# Fitting a minibinder to an aromatic patch with polar edges

How does a small helical protein cover a cluster of aromatic rings while accommodating the charged and polar groups beside them? Rings favor close, greasy company, but a polar group taken out of water needs a new partner. That was the problem posed by this target, a methylated-DNA-[protein]-cysteine S-methyltransferase DNA binding domain-containing protein from the Terrabacteria group. All structures and binding outcomes here came from computation, not measurement.

Target sequence: MDSFFQRVFALVRQIPEGRVATYGQVARMIGEPRKARYVGFAVHQSPGVAGGVPCHRVVFKDGSLAPGFAFGGPEAQRTLLENEGVTFLPDGRVDMKACCWEA

Starting binder, a 92-residue minibinder: DEAEKILKEAEERLKTAKDIFAIAKKDAKAAGKDVEDLEDEVEDILEELVEIFEEIKREAEKSGDLKAIKKLYKKFLKYSKKFMKKIEKIIQ

A model of the two together, with the target as the first chain:
């Protein structure tokens, strides 16, 4: 049976290019709805620890990005997402109506 | 520069590890879990992470030797992986 972090990384790998998921959504989908903060920790640590995990595709519920984060901050995360076809609202948040993963 | 980026990333990873450990200890206590041995092991790993971070900081301040700093950061990430494995046992 996969450990908690293995389940987080496995789910995040399923987020399609051009889509995003929220931290809370990831937690709910792995059956751990009250552990969104641990999901946040896992995705923050994944670069260099768990290879090939598209953790830049995980965002806050309102579509805002991770400030001061290992992706090189919110501008780097935005660039990665835009290159994948994710669209943004004028205020800099992801257009969650268009881009939130519906799995 | 790249050395400064590595130092900043290491600092943020260490802060996040300390924060999540505090949350995990609180959640384990609230759940009545007996995880004292695991908590002691995590404390030891955090001490190693602090030591490696301080080595990265000294190298960045002294020489900016990027090759040495990258080697230390690889070691830091190895201990971060150990941290994650142990913290999982507390939060499961």

In the starting model, the binder's helix 1 ran along the target's R37, Y38, F41, H44 and Q45. Helix 3 covered the target's F4, F5, F9 and V49 and shared its Y38 and F41. Each design was made from the current lead, the best binder up to that point, and compared with it.

## Helix 1 and the phenylalanine patch

The E11->R variant was predicted to engage the target about as strongly as the starting binder, which remained the lead. Neither side chain made steady contact from this helix 1 position, although the binder's nearby R13 stopped resting against the target's Q45.

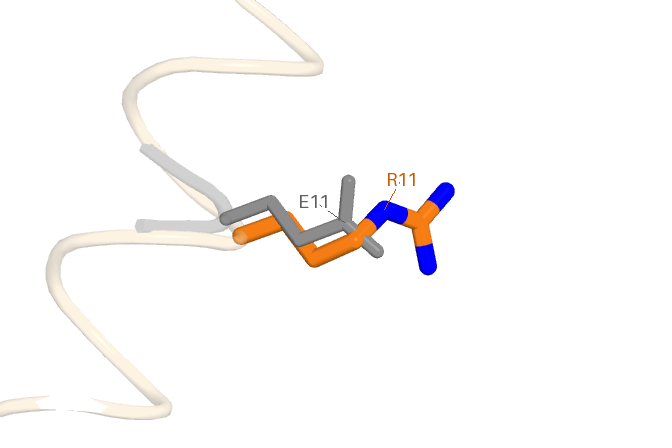
E11->R, with no target residue near enough to draw; close-ups show old side chains in gray, new ones in orange and target residues in blue. Here and below, any dashes link polar atoms that lie close in one sampled model; the discussion ignores those that don't recur across predictions.

K5->R, T16->E and M84->F together appeared favorable to predicted binding, and this design became the current lead. Position 5 stayed off the target. T16 had lain against the target's F41 and H44, whereas E16 hydrogen-bonded to H44 and touched F41 and F69. On helix 3, F84 kept methionine's contacts with the target's F5, F9, F41, A42 and Q45, though not V49. The binder's R13 also moved from Q45 toward F69. A ring among rings and a polar partner for histidine both make chemical sense, but no single mutation could be credited.

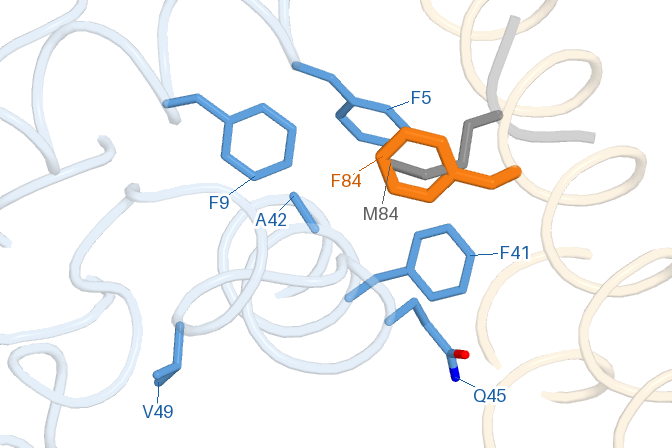
M84->F among the target's F5, F9, F41, A42, Q45 and V49.

With E16->F and D27->M, the binder was predicted to fall far short of the current lead. No reliable bound arrangement emerged. E16 had hydrogen-bonded to the target's H44 and D27 to its Y38, and neither greasy replacement could readily do the same. Either loss may have contributed.

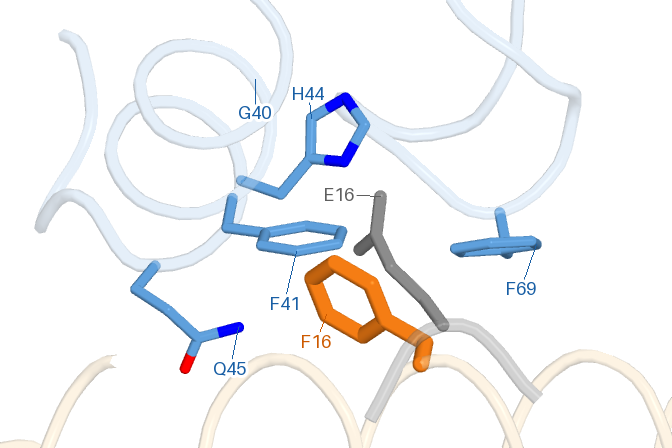
E16->F near the target's F41, H44, Q45 and F69.

## Helix 1 around the target's Y38

The variant with D19->R and A24->Y was predicted to bind less avidly than the current lead. Position 19 had no steady contact before or after. A24 had only grazed the target's Y38, while Y24 hydrogen-bonded to it through the binder's backbone, an interaction that needs no large side chain.

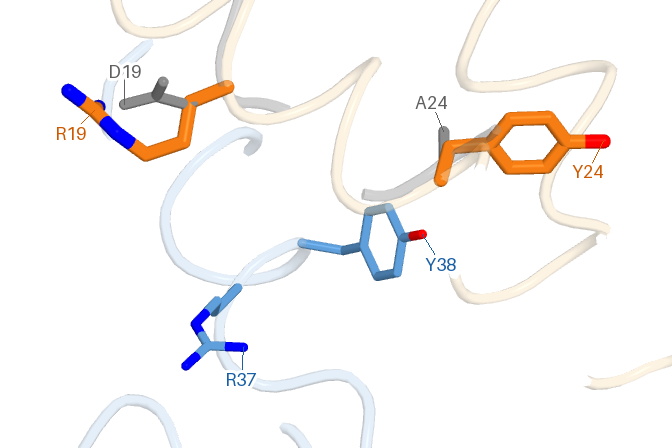
A24->Y and D19->R beside the target's R37 and Y38.

The A24->L variant was modelled as engaging the target far less strongly than the current lead. Leucine brushed Y38 as lightly as alanine had, but contacts elsewhere were rearranged. The binder's D19 and I23 reached the target's F41, while its F83 lost F41 and its F84 lost F5. The added bulk may have changed how the helices sat.

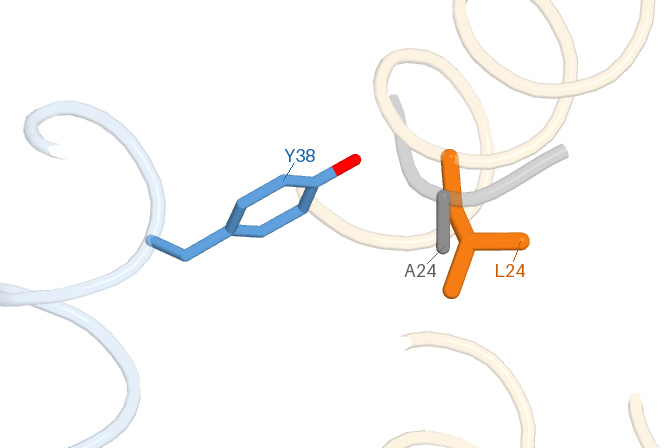
A24->L next to the target's Y38.

## The flanks of the interface

K8->R with E11->R seemed favorable to predicted binding, and both were carried forward into the current lead. Neither helix 1 position touched the target steadily, before or after, so the contacts did not explain the gain. E11->R alone had been neutral, but in a different background, leaving each mutation's share uncertain.

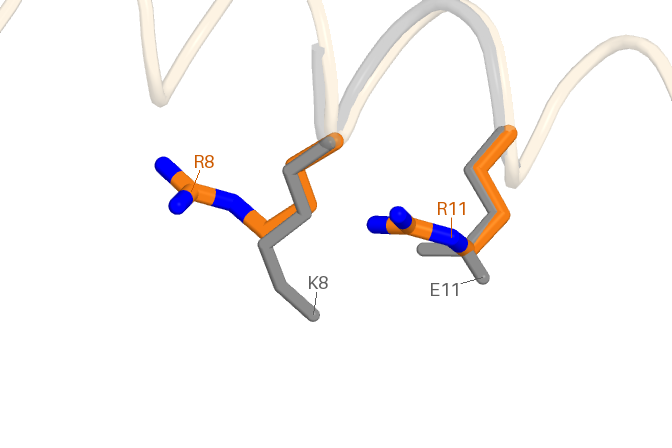
K8->R and E11->R, with no target residue close enough to appear.

Given D19->S, K81->L and F83->L, the binder was expected to perform like the current lead, which stayed in place. S19 gave up a glancing contact with the target's R37. On helix 3, L81 lay against the target's V49 as lysine had, L83 no longer reached F41, and I87 lost F5. Those lost contacts seemed dispensable, at least in this combination.

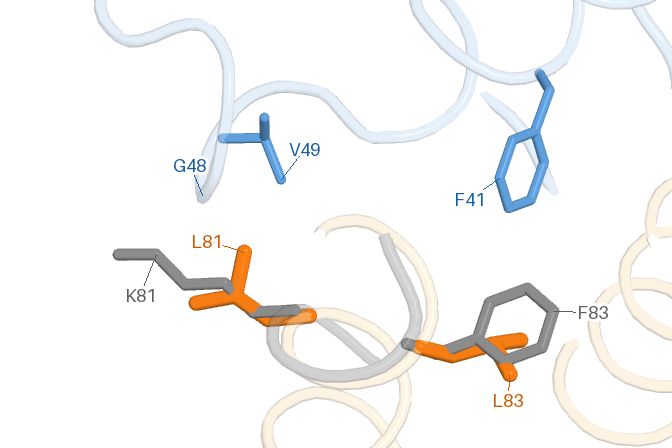
K81->L and F83->L with the target's F41, G48 and V49.

## The polar contacts of helix 1

The variant carrying R13->L and D27->I was expected to bind far less avidly than the current lead, and it could not be placed on the target with confidence. R13 had hydrogen-bonded to the backbone of the target's H44, and D27 to its Y38. Hydrocarbon side chains can make neither bond, though the two losses could not be separated.

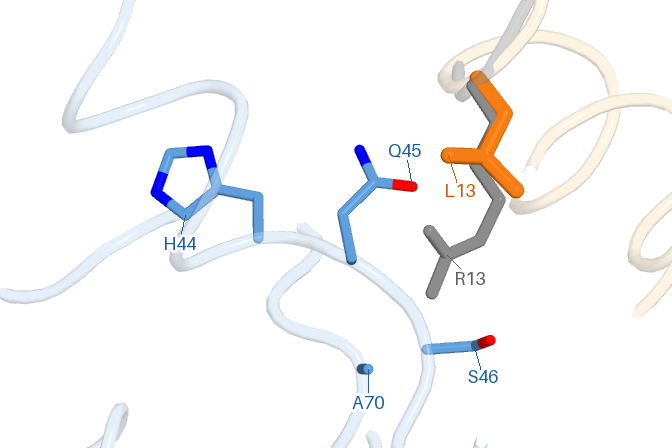
R13->L laid onto the earlier design's pose, near the target's H44, Q45, S46 and A70.

The E16->Q variant was predicted to engage the target far less strongly than the current lead. Glutamate had touched the target's F41 and hydrogen-bonded to H44. Glutamine bonded to Q45 and leaned against F69 instead, while the binder's I87 lost F41. New hydrogen bonds elsewhere did not compensate. Because the two side chains are nearly the same shape, the carboxylate's charge or bonding pattern probably mattered.

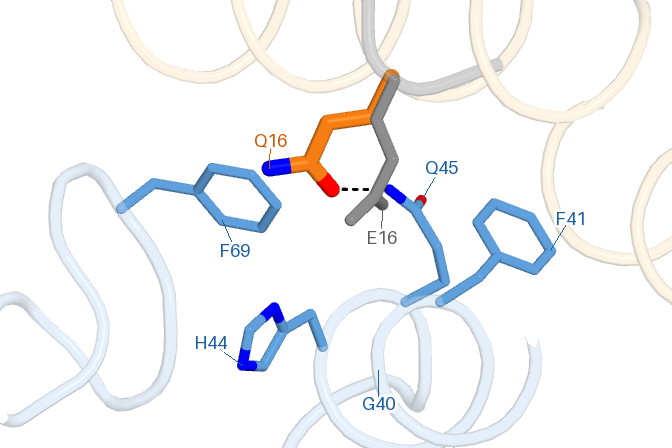
E16->Q near the target's F41, H44, Q45 and F69.

## Side chains facing the target's rings

F83->W with F84->W appeared strongly unfavorable to predicted binding. W83 still met the target's F41, and W84 touched the same residues as F84. Their helix 3 neighbors gave way, however: K81 lost the target's V49 and I87 lost F5. The larger rings may have crowded the helix without reaching anything new.

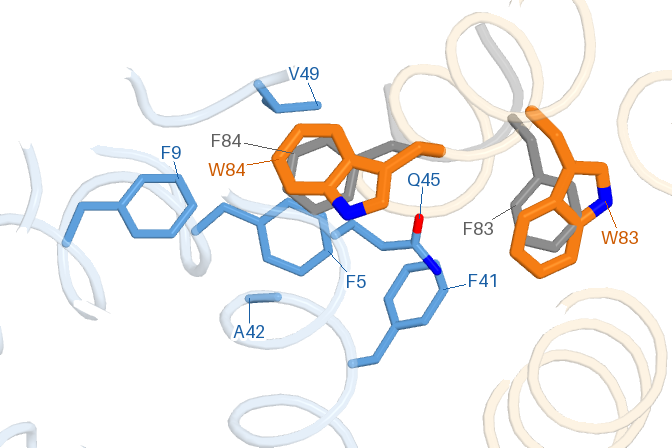
F83->W and F84->W against the target's F5, F9, F41, A42, Q45 and V49.

With A24->F, the binder was computed to underperform the current lead by a wide margin. Alanine's light touch on the target's Y38 gave way to no dependable complex at all. Taken with the leucine and tyrosine variants, this suggested that position 24 had little room to spare.

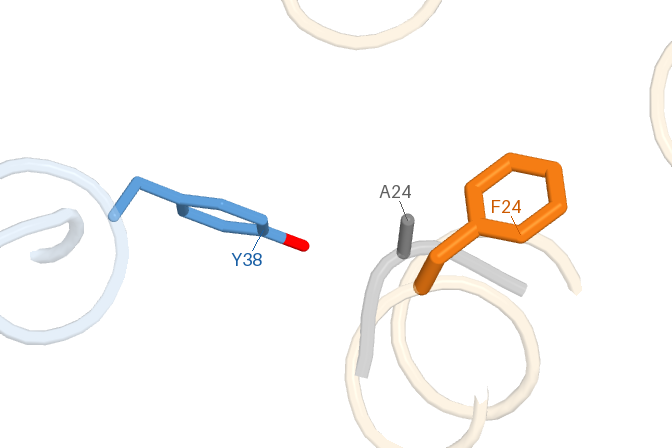
A24->F beside the target's Y38.

## The target's R37 and its neighbors

The I23->D variant was predicted to bind more avidly than the current lead, and it took over that role. Isoleucine had simply rested against the target's R37 and Y38. Aspartate kept those contacts and added a salt bridge to R37 and a hydrogen bond from its backbone to Y38. The binder's D27, a helical turn away, now paired with R37 too, and its K81 bonded to the backbone of the target's G48. Offering arginine a complementary charge plausibly accounted for the gain.

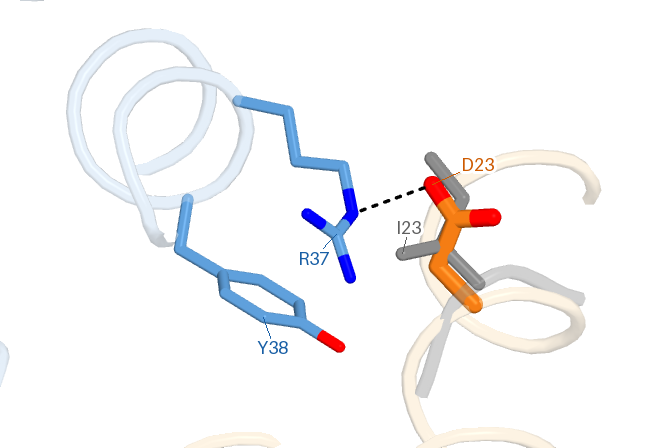
I23->D with the target's R37 and Y38.

The variant with I20->W and F83->W was predicted to engage the target far less strongly than the current lead. I20 had fitted against the target's Y38 and F41, and F83 against F41. With tryptophan at both positions, no trustworthy pose was found. Crowding around F41 was a plausible cause, but neither mutation was tested alone.

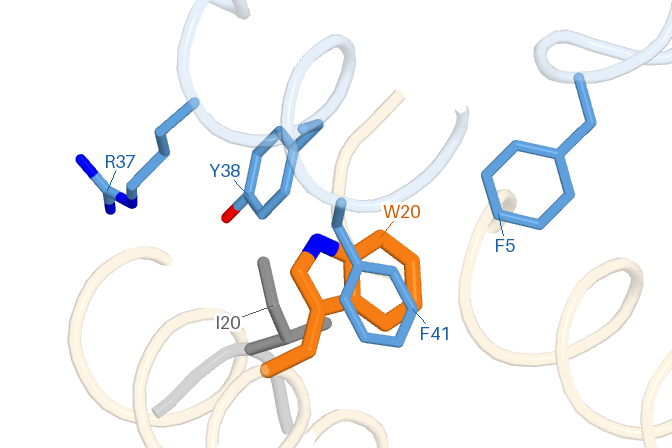
I20->W near the target's F5, R37, Y38 and F41.

## Around the target's F69 and V49

R13->H with F84->W seemed unfavorable to predicted binding. In the current lead, R13 hydrogen-bonded to the backbone at the target's H44 and F69. The shorter histidine touched Q45 and F69 but made neither bond. W84 gained bonds to the backbone of the target's F41 and A42 and exchanged V49 for S46. Meanwhile, the binder's E12 and K81 lost their bonds to the target's backbone, so the new interactions apparently did not repay the losses.

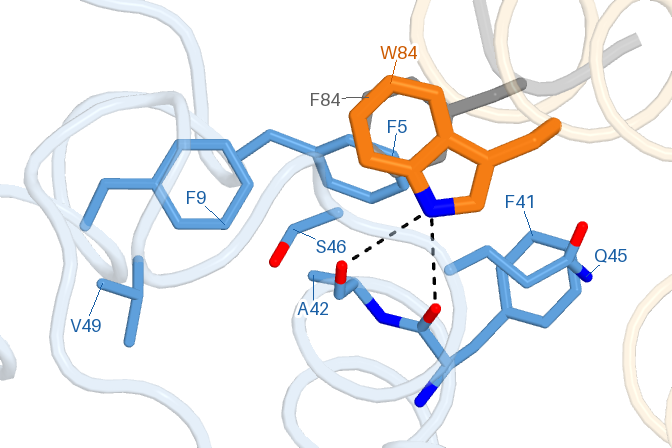
F84->W among the target's F5, F9, F41, A42, Q45, S46 and V49.

Carrying I20->V and K81->M, the binder was expected to underperform the current lead. V20 kept the target's Y38 and F41 and also touched R37. M81 preserved the contact with the target's V49 but lacked the amine that had bonded to the G48 backbone. That missing bond, or a looser fit from the smaller valine, could have been responsible.

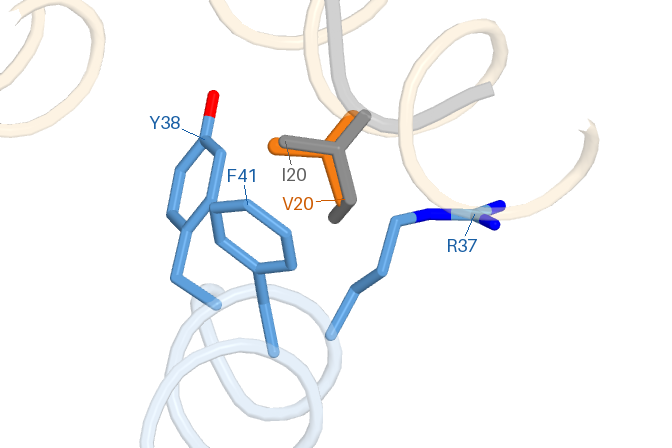
I20->V beside the target's R37, Y38 and F41.

The R13->K and K81->A variant was computed to bind less avidly than the current lead. K13 kept the positive charge and the contact with the target's F69, but not arginine's hydrogen bonds to the backbone. A81 lost the G48 bond and scarcely reached V49, and the binder's L77 left the target's S46. Charge alone may not substitute for arginine's broad donor group, though the second mutation clouded that inference.

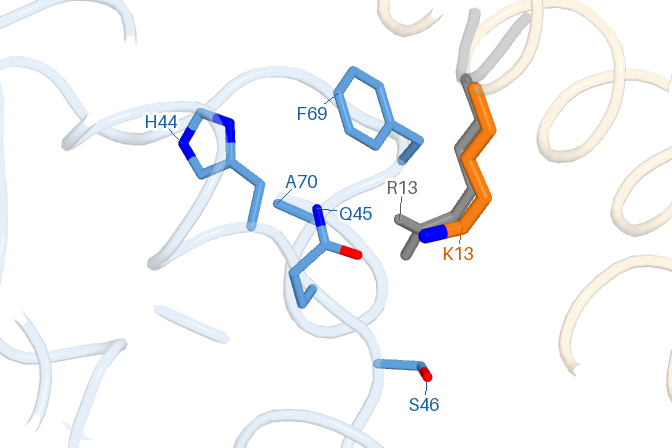
R13->K near the target's H44, Q45, S46, F69 and A70.

The variant combining R13->Y, E16->M and I91->E was modelled as engaging the target far less strongly than the current lead, and its pose shifted. Y13 bonded to the target's Q45 and F41 backbone in place of the H44 and F69 backbone. M16 lay against G40, F41 and H44, leaving F69, as did the binder's E9 and E12. On helix 3, E91 formed a salt bridge with the target's K35 and a hydrogen bond to Y38, but abandoned isoleucine's contacts with F4 and F5. The new polar bonds evidently did not offset the wider rearrangement.

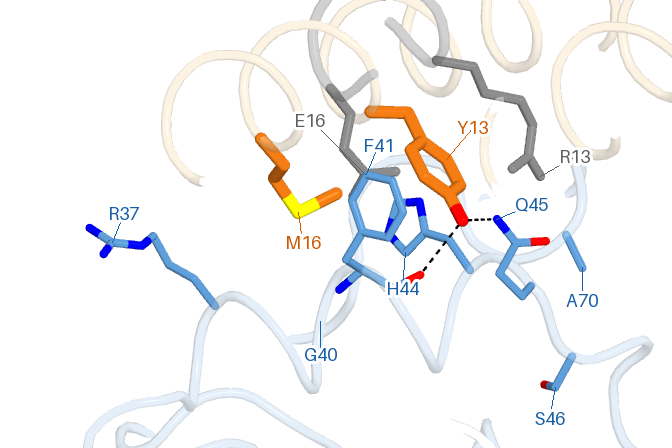
R13->Y and E16->M with the target's R37, G40, F41, H44, Q45, S46 and A70.

## What this target wants

The best design overall was the lead established by I23->D, which also carried K5->R, K8->R, E11->R, T16->E and M84->F. It was predicted to bind far better than the starting binder, with a confidently modelled interface.

Final binder: DEAERILREARERLKEAKDIFADAKKDAKAAGKDVEDLEDEVEDILEELVEIFEEIKREAEKSGDLKAIKKLYKKFLKYSKKFFKKIEKIIQ

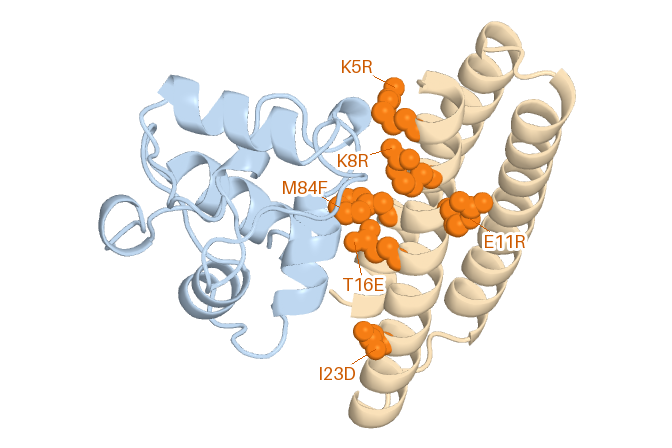
The whole final complex, with the target in pale blue, the binder in pale orange and side chains that differ from the start as orange spheres.

The predictions favored a hydrophobic center of moderate bulk. The binder's F84 sat among the target's F5, F9 and F41, supported by I20, I87 and I91 against the same aromatic cluster. Around that center, they favored matched polar partners: aspartates at binder positions 23 and 27 for the target's R37 and Y38, arginine at 13 for the backbone at H44 and F69, and possibly lysine at 81 for G48. Glutamate was preferred to glutamine at 16, although its bond to H44 was absent from the final model.

The predictions argued against anything larger than alanine at 24, tryptophans around the target's F41, and greasy replacements at 13, 16 or 27. The last two warnings rested on combined mutations, so they were less certain for any one position.